Scientist: A tyrosine on the target's sheet offers a binder both a ring to lean on and a hydroxyl for hydrogen bonding. The target is small ribosomal subunit protein bS6 from Campylobacter jejuni, paired with a 66-residue minibinder.

Target: MKHYEVLFILKPTLTEEEVNTKLEFVKEVLTKNSAEIETVVPMGTRKLAYKIKKYERGTYFVIYFKAPTNLIAELERVLRITEEVIRFLIVKYENKKEIAAWEKLSHGIKQSKKEIKPLDAPEIQ

Starting binder: GPPESEEDRPMRKKVKEMFRNLSKEERETAGKLFIKHYAAMGILTEEEAKEMVAIVMRELEEEEAQ

Predicted starting complex, target first:
Amino acid sequence: MKHYEVLFILKPTLTEEEVNTKLEFVKEVLTKNSAEIETVVPMGTRKLAYKIKKYERGTYFVIYFKAPTNLIAELERVLRITEEVIRFLIVKYENKKEIAAWEKLSHGIKQSKKEIKPLDAPEIQ
Amino acid sequence: GPPESEEDRPMRKKVKEMFRNLSKEERETAGKLFIKHYAAMGILTEEEAKEMVAIVMRELEEEEAQ
């Protein structure tokens, strides 16, 4: 199992429900392929430094996960053909310093979950 | 660097929370990765990413000195 991060940007024109649907789709690709999702960080919608596929803005997420290396090709394939994903980058954390940072990055965000208010979070009992 | 935009404040706060529990060495590593990858993604220019990391580092250091 190796330590990974995936950054992906969704079209800014998606509704909140569509965003949640796509986020859950990406999470399912990971879990179905034996990945272990550590945390999901919604980073919000913001202006991009330059246009991507005609969009000046994007809604982006970071997912920290552990996975067998053979998952990465499938994740790339799926993200590449997913219309709503306008850009993505998969990052492998390899050396001791990077992995030490990964461990804290993936755990520290969980503490701030209440300050990051995704729609339909725990108030839907 | 340039004045903080309204767009940058929410991201800077998020990055600060991501970096809060890291050691100084871990922050240096995470900062380099952030700059490289967020510039490559087109989310920020390289200079914007460098400035954001610098502000985050300074603010965390100031908070810990108190």
């Amino acid at each position: 199992m190796k330590h990974y991060e995936v950054l992906f940007i969704l079209k800014p024109t998606l509704t909140e429900e569509e965003v949640n649907t796509k986020l859950e789709f990406v999470k399912e690709v990971l879990t179905k392929n034996s990945a272990e999702i550590e945390t999901v960080v919604p980073m919000g919608t913001r202006k991009l430094a330059y246009k991507i596929k005609k969009y000046e803005r994007g809604t982006y997420f970071v997912i920290y996960f552990k996975a067998p290396t053979n998952l990465i090709a499938e994740l790339e394939r799926v993200l590449r053909i997913t219309e709503e994903v306008i850009r993505f980058l998969i990052v492998k954390y390899e050396n001791k310093k990077e992995i030490a940072a990964w461990e804290k990055l993936s755990h520290g965000i969980k503490q701030s979950k209440k300050e990051i208010k995704p729609l339909d979070a725990p108030e839907i009992q | 660097g340039p004045p903080e935009s309204e767009e940058d404040r929410p991201m800077r706060k998020k990055v600060k929370e991501m970096f809060r529990n890291l050691s100084k060495e871990e922050r240096e590593t995470a900062g380099k990765l952030f700059i490289k990858h967020y510039a490559a993604m087109g989310i920020l220019t390289e200079e914007e990413a460098k400035e954001m990391v610098a502000i985050v580092m300074r603010e965390l250091e100031e908070e810990e000195a108190q």

How do they meet?

Colleague: That tyrosine is the target's Y60. The binder's first two helices and the loop after them lie across the sheet around it, and the binder also meets a target helix carrying E98, K104 and L105. Every structure and verdict on binding here comes from prediction, not measurement.

Scientist: Do P2->E, K13->E and H37->L together reduce the binder's hold?

Colleague: No, the predicted hold is about the same. Binder positions 2 and 13 make no lasting contact either way, and in helix 2, leucine rests on the target's L89 and V91 as histidine does. The start remains our reference, the best design so far.

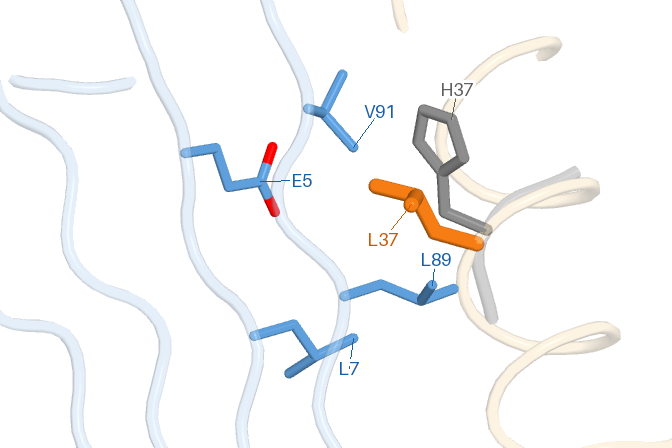
H37->L is shown with the old side chain gray, the new one orange, and target residues E5, L7, L89 and V91 blue. Here and below, any dashes link polar atoms that lie close in one sampled model; only those that persist from model to model count as bonds in the text.

Scientist: Does the E7->D design bind more tightly or more loosely?

Colleague: Neither; it is predicted to bind about as well. The shorter acid in helix 1 keeps the salt bridge to the target's R57 and the hydrogen bond to its K47 backbone.

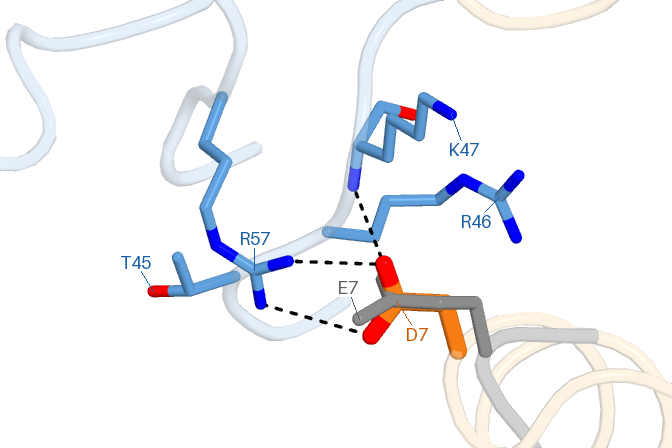
E7->D is shown with target residues R46, K47 and R57.

Scientist: Is D8->Y with H37->M and Y38->R an upgrade?

Colleague: No, it's a sideways move in the predictions. Binder position 8 trades its salt bridge with the target's R46 for packing. Methionine adds contact with the target's E5 and L7, while arginine keeps L7 but loses Y60. Gains and losses may cancel.

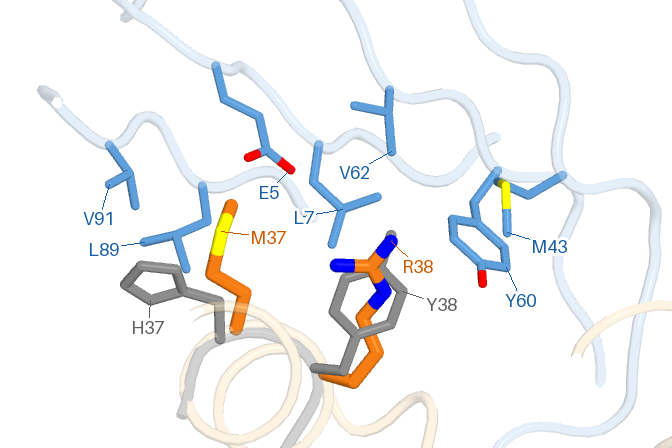
H37->M and Y38->R are shown with target residues E5, L7, Y60, L89 and V91.

Scientist: Could L33->K give a tighter hold?

Colleague: Yes, a tighter predicted hold. Leucine in helix 2 lies against the target's Y93. Lysine keeps that contact and adds a salt bridge to the target's E98, so a long carbon chain with a positive tip seems to suit both neighbours. This becomes the reference.

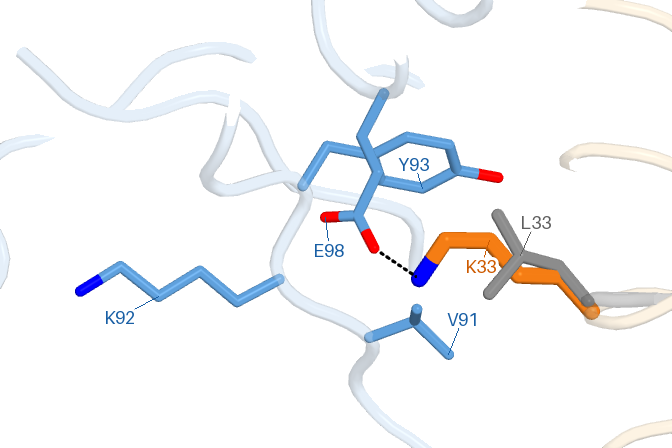
L33->K is shown with target residues Y93 and E98.

Scientist: Would M11->Q, Y38->H and V56->I tighten or loosen the grip?

Colleague: Tighten it, as modelled. Where methionine only rests against the target's R46 and Y60, glutamine hydrogen bonds to both. Histidine gives up the target's L7 but adds its own hydrogen bond to Y60. Binder position 56, in helix 3, stays out of the interface. Polar partners for Y60 plausibly help, though no single change can take the credit. All three carry forward.

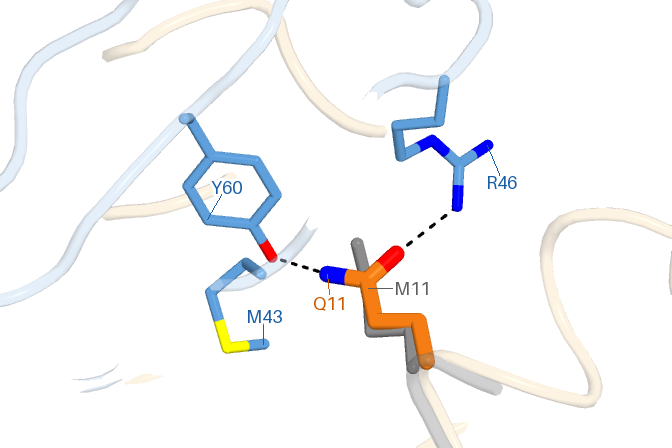
M11->Q is shown with target residues M43, R46 and Y60.

Scientist: Does E17->V weaken or strengthen the grip?

Colleague: Neither, the computed grip is essentially unchanged. Glutamate in helix 1 only grazes the target's I109. Valine meets S112 and I116 toward the target's tail, but those contacts appear to add little.

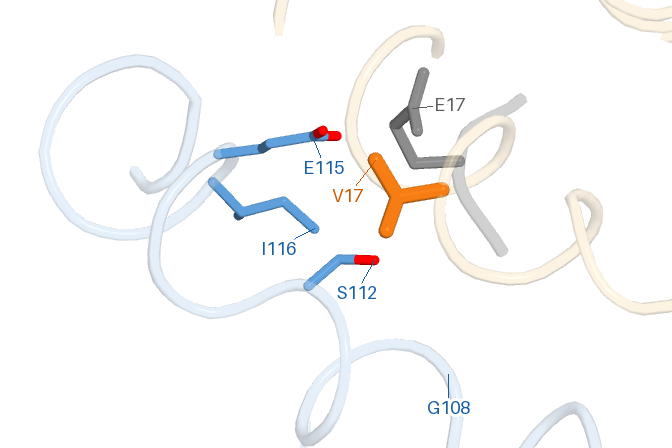
E17->V is shown with target residues S112 and I116.

Scientist: Does H37->W reduce the hold?

Colleague: Yes, the predicted hold is reduced. Tryptophan touches the same target residues, L89 and V91, while the binder's M18 loses the target's V41. The bulky ring may shift how the binder sits, but the local contacts don't explain the loss.

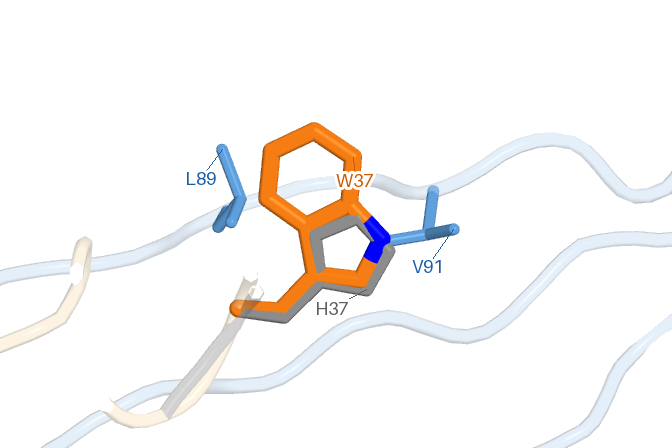
H37->W is shown with target residues L89 and V91.

Scientist: With Q11->Y, N21->Q and M41->W, is binding tighter or looser?

Colleague: Far looser by prediction, with no reliable placement of the binder. In the reference, M41 at the end of helix 2 nestles among the target's L7, F8, I9, R87, F88 and L89. Tryptophan may not fit there, and tyrosine may break the binder's Q11 hydrogen bonds, but the three changes can't be separated.

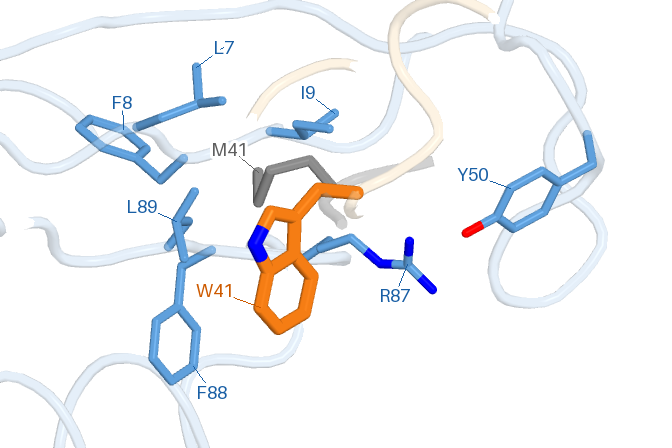
M41->W is shown with target residues L7, F8, I9, R87, F88 and L89.

Scientist: Is D8->T with Q11->E and H37->T an upgrade?

Colleague: No, it's computed as a sideways move. Binder positions 8 and 11 lose their polar bonds but still lean on the target's R46, and threonine at 37 touches its L7 and L89. New contacts between the binder's first residues and the target's tail might compensate.

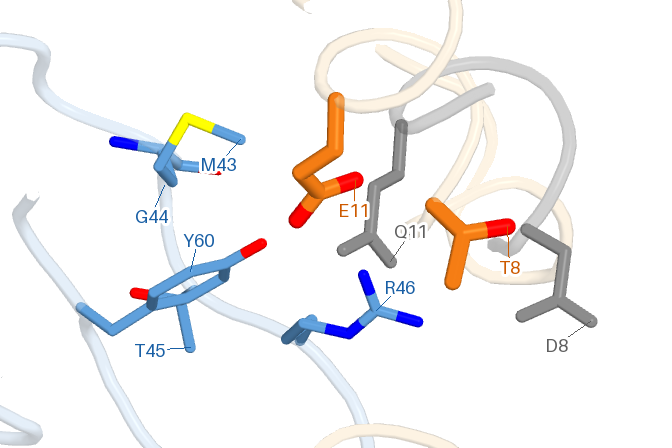
Q11->E and D8->T are shown with target residues M43, R46 and Y60.

Scientist: Could A30->F, H38->Y and I43->M give a tighter hold?

Colleague: No, a far looser predicted hold, and no dependable bound structure. In the reference, the binder's A30 faces the target's L105, and its loop residue I43 sits on the target's I9 and Y60. Tyrosine at 38 is accommodated in the starting design, so I suspect a poor fit at 30 or 43.

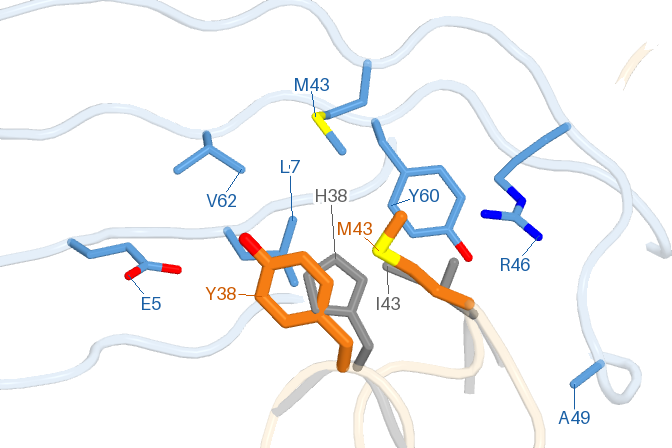
I43->M and H38->Y are shown with target residues L7, A49 and Y60.

Scientist: Would A30->L alone tighten or loosen the grip?

Colleague: Loosen it, the predictions say. Leucine reaches the target's A101 as well as L105, but the binder's M18 loses the target's V41 and Y64. A larger side chain here probably props the binder away from the sheet.

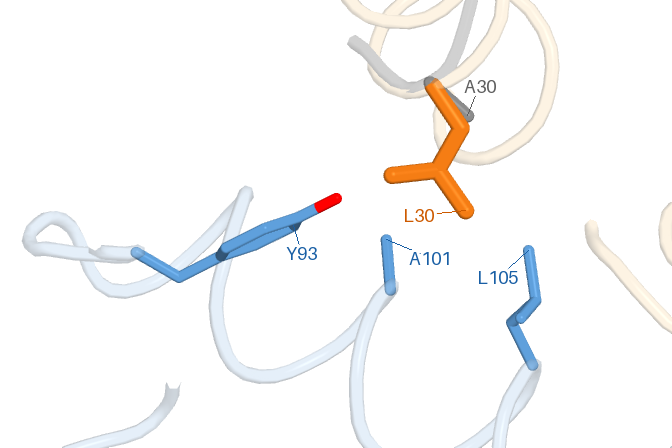
A30->L is shown with target residues Y93, A101 and L105.

Scientist: Do E7->D, Q11->E and K33->M weaken or strengthen the grip?

Colleague: They greatly weaken the modelled grip. Methionine keeps the packing but cannot form the salt bridge to the target's E98. Glutamate at 11 pairs with the target's R46, while the binder's D8 loses that partner and position 7 disengages. Both acid changes are tolerated in other designs, so the lost lysine or the combination may be responsible.

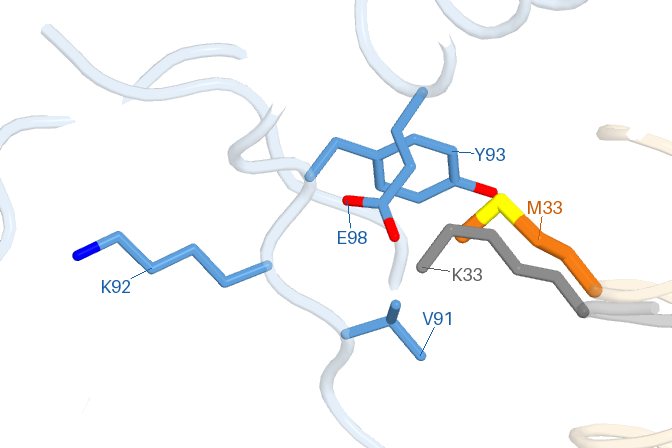
K33->M is shown with target residues Y93 and E98.

Scientist: Do Q11->M, K33->L and H38->Y reduce the hold?

Colleague: Yes, the expected hold is reduced. Restoring these starting residues removes the hydrogen bonds to the target's Y60 and the salt bridge to its E98. The binder's I56 remains, so it evidently cannot supply the gains alone.

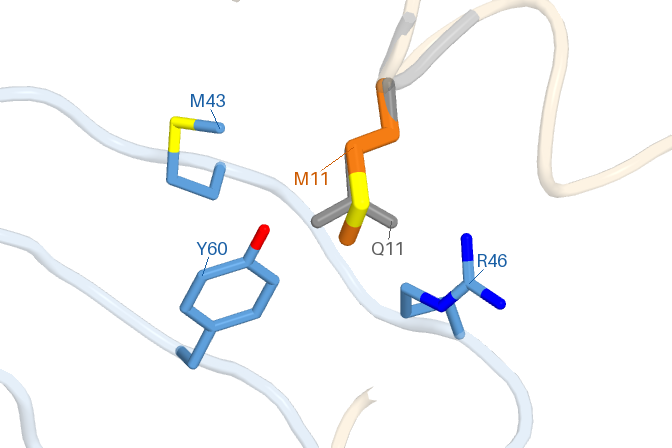
Q11->M is shown with target residues M43, R46 and Y60.

Scientist: Does the M18->F design bind more tightly or more loosely?

Colleague: Much more loosely, as predicted, and its position on the target is uncertain. Methionine in helix 1 fits between V41 and Y64 on the target's sheet and L105 and I109 on its helix. A rigid ring probably can't follow that space as a flexible chain can.

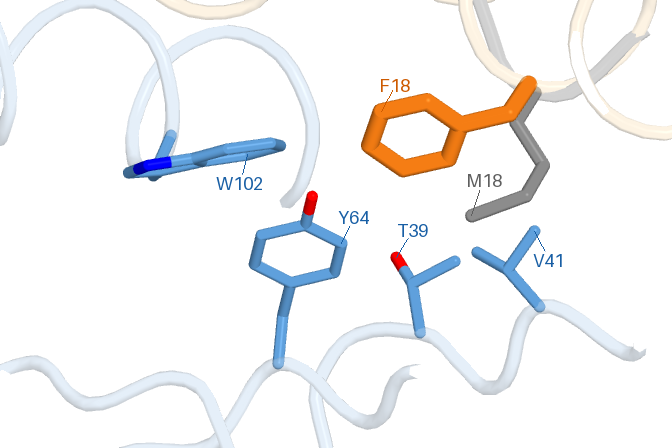
M18->F is shown with the old binder laid onto the new pose, near target residues T39, V41, Y64 and W102.

Scientist: Is I43->V an upgrade?

Colleague: No, it's a large predicted downgrade. Valine keeps the backbone hydrogen bond to the target's A49 and still touches Y60, but trades I9 for R46. The binder's Q11 also loses its bond to Y60. Isoleucine's extra carbon seems to seat this loop.

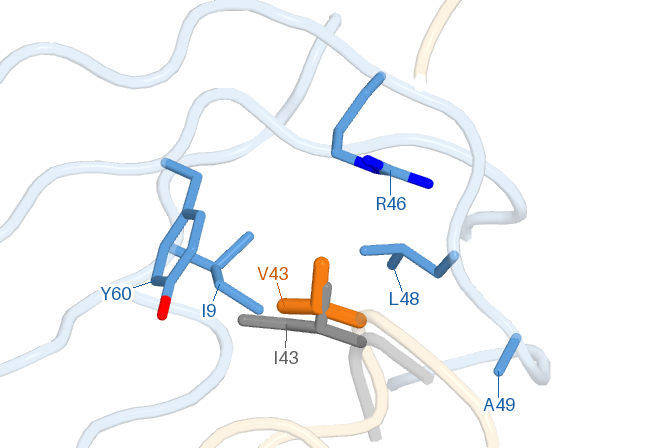
I43->V is shown with target residues I9, R46, A49 and Y60.

Scientist: Could L22->Q give a tighter hold?

Colleague: No, a far looser computed hold, with no trustworthy arrangement of the pair. Leucine, in the loop between helices 1 and 2, covers the target's K104 and L105. A polar amide probably suits that greasy contact poorly.

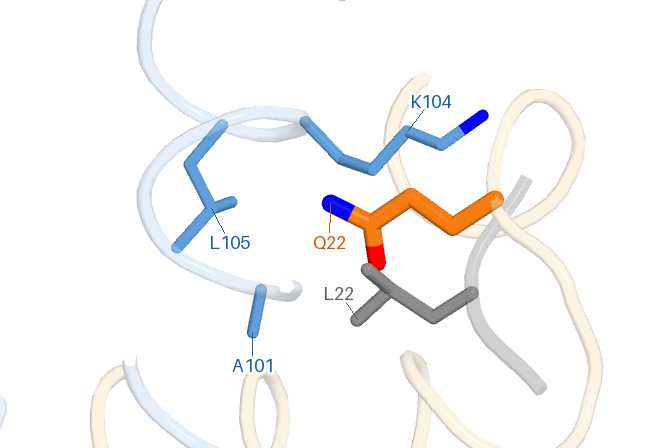
L22->Q is shown with target residues A101, K104 and L105.

Scientist: Would N21->G tighten or loosen the grip?

Colleague: Loosen it, by prediction. The backbone hydrogen bond to the target's K104 survives, though the binder's M18 slips off the target's L105. Glycine may make this loop too flexible.

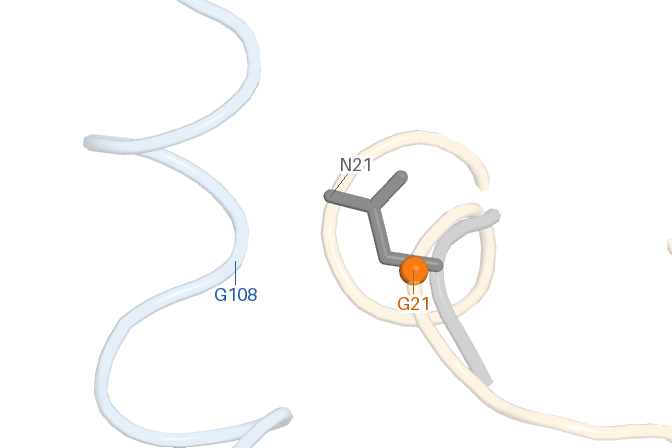
N21->G is shown with target residue G108.

Scientist: Does H37->N weaken or strengthen the grip?

Colleague: It slightly strengthens the predicted grip. The smaller, polar asparagine keeps the target's L89 and lets go of V91, so the contacts offer no clear reason for the gain. This becomes the reference.

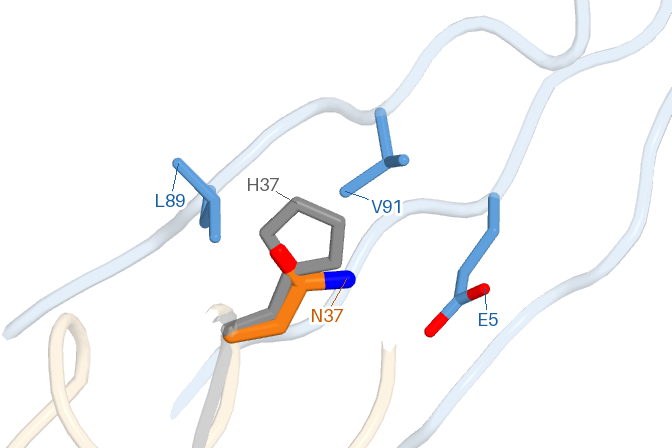
H37->N is shown with target residues E5, L89 and V91.

Scientist: Which design is best overall?

Colleague: That one, predicted to bind far better than the start. It carries M11->Q, L33->K, H37->N, Y38->H and V56->I.

Final binder: GPPESEEDRPQRKKVKEMFRNLSKEERETAGKKFIKNHAAMGILTEEEAKEMVAIIMRELEEEEAQ

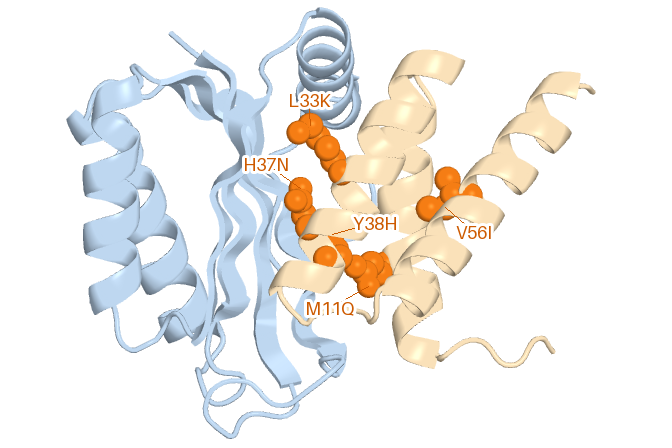
The final complex is shown with the target pale blue, the binder pale orange, and side chains that differ from the start as orange spheres.

Scientist: So what does this target want from a binder?

Colleague: The predictions favor closely fitted hydrophobic side chains with polar partners beside them. On the binder, that means flexible methionine at 18 between the target's sheet and helix, leucine at 22 against its L105, and isoleucine at 43 reaching its I9. The binder's M41 also lies snugly on the sheet, though no design changes it alone.

They favor lysine at binder position 33, pairing with the target's E98, and glutamine at 11 together with histidine at 38, hydrogen bonding to its Y60. Binder position 37 accepts several side chains, with a slight preference for asparagine.

They argue against bulk at binder position 30, phenylalanine at 18, tryptophan at 37, glycine at 21, glutamine at 22 and valine at 43. Extra contacts with the target's tail bring no clear predicted benefit, so the fit to its sheet and helix comes first.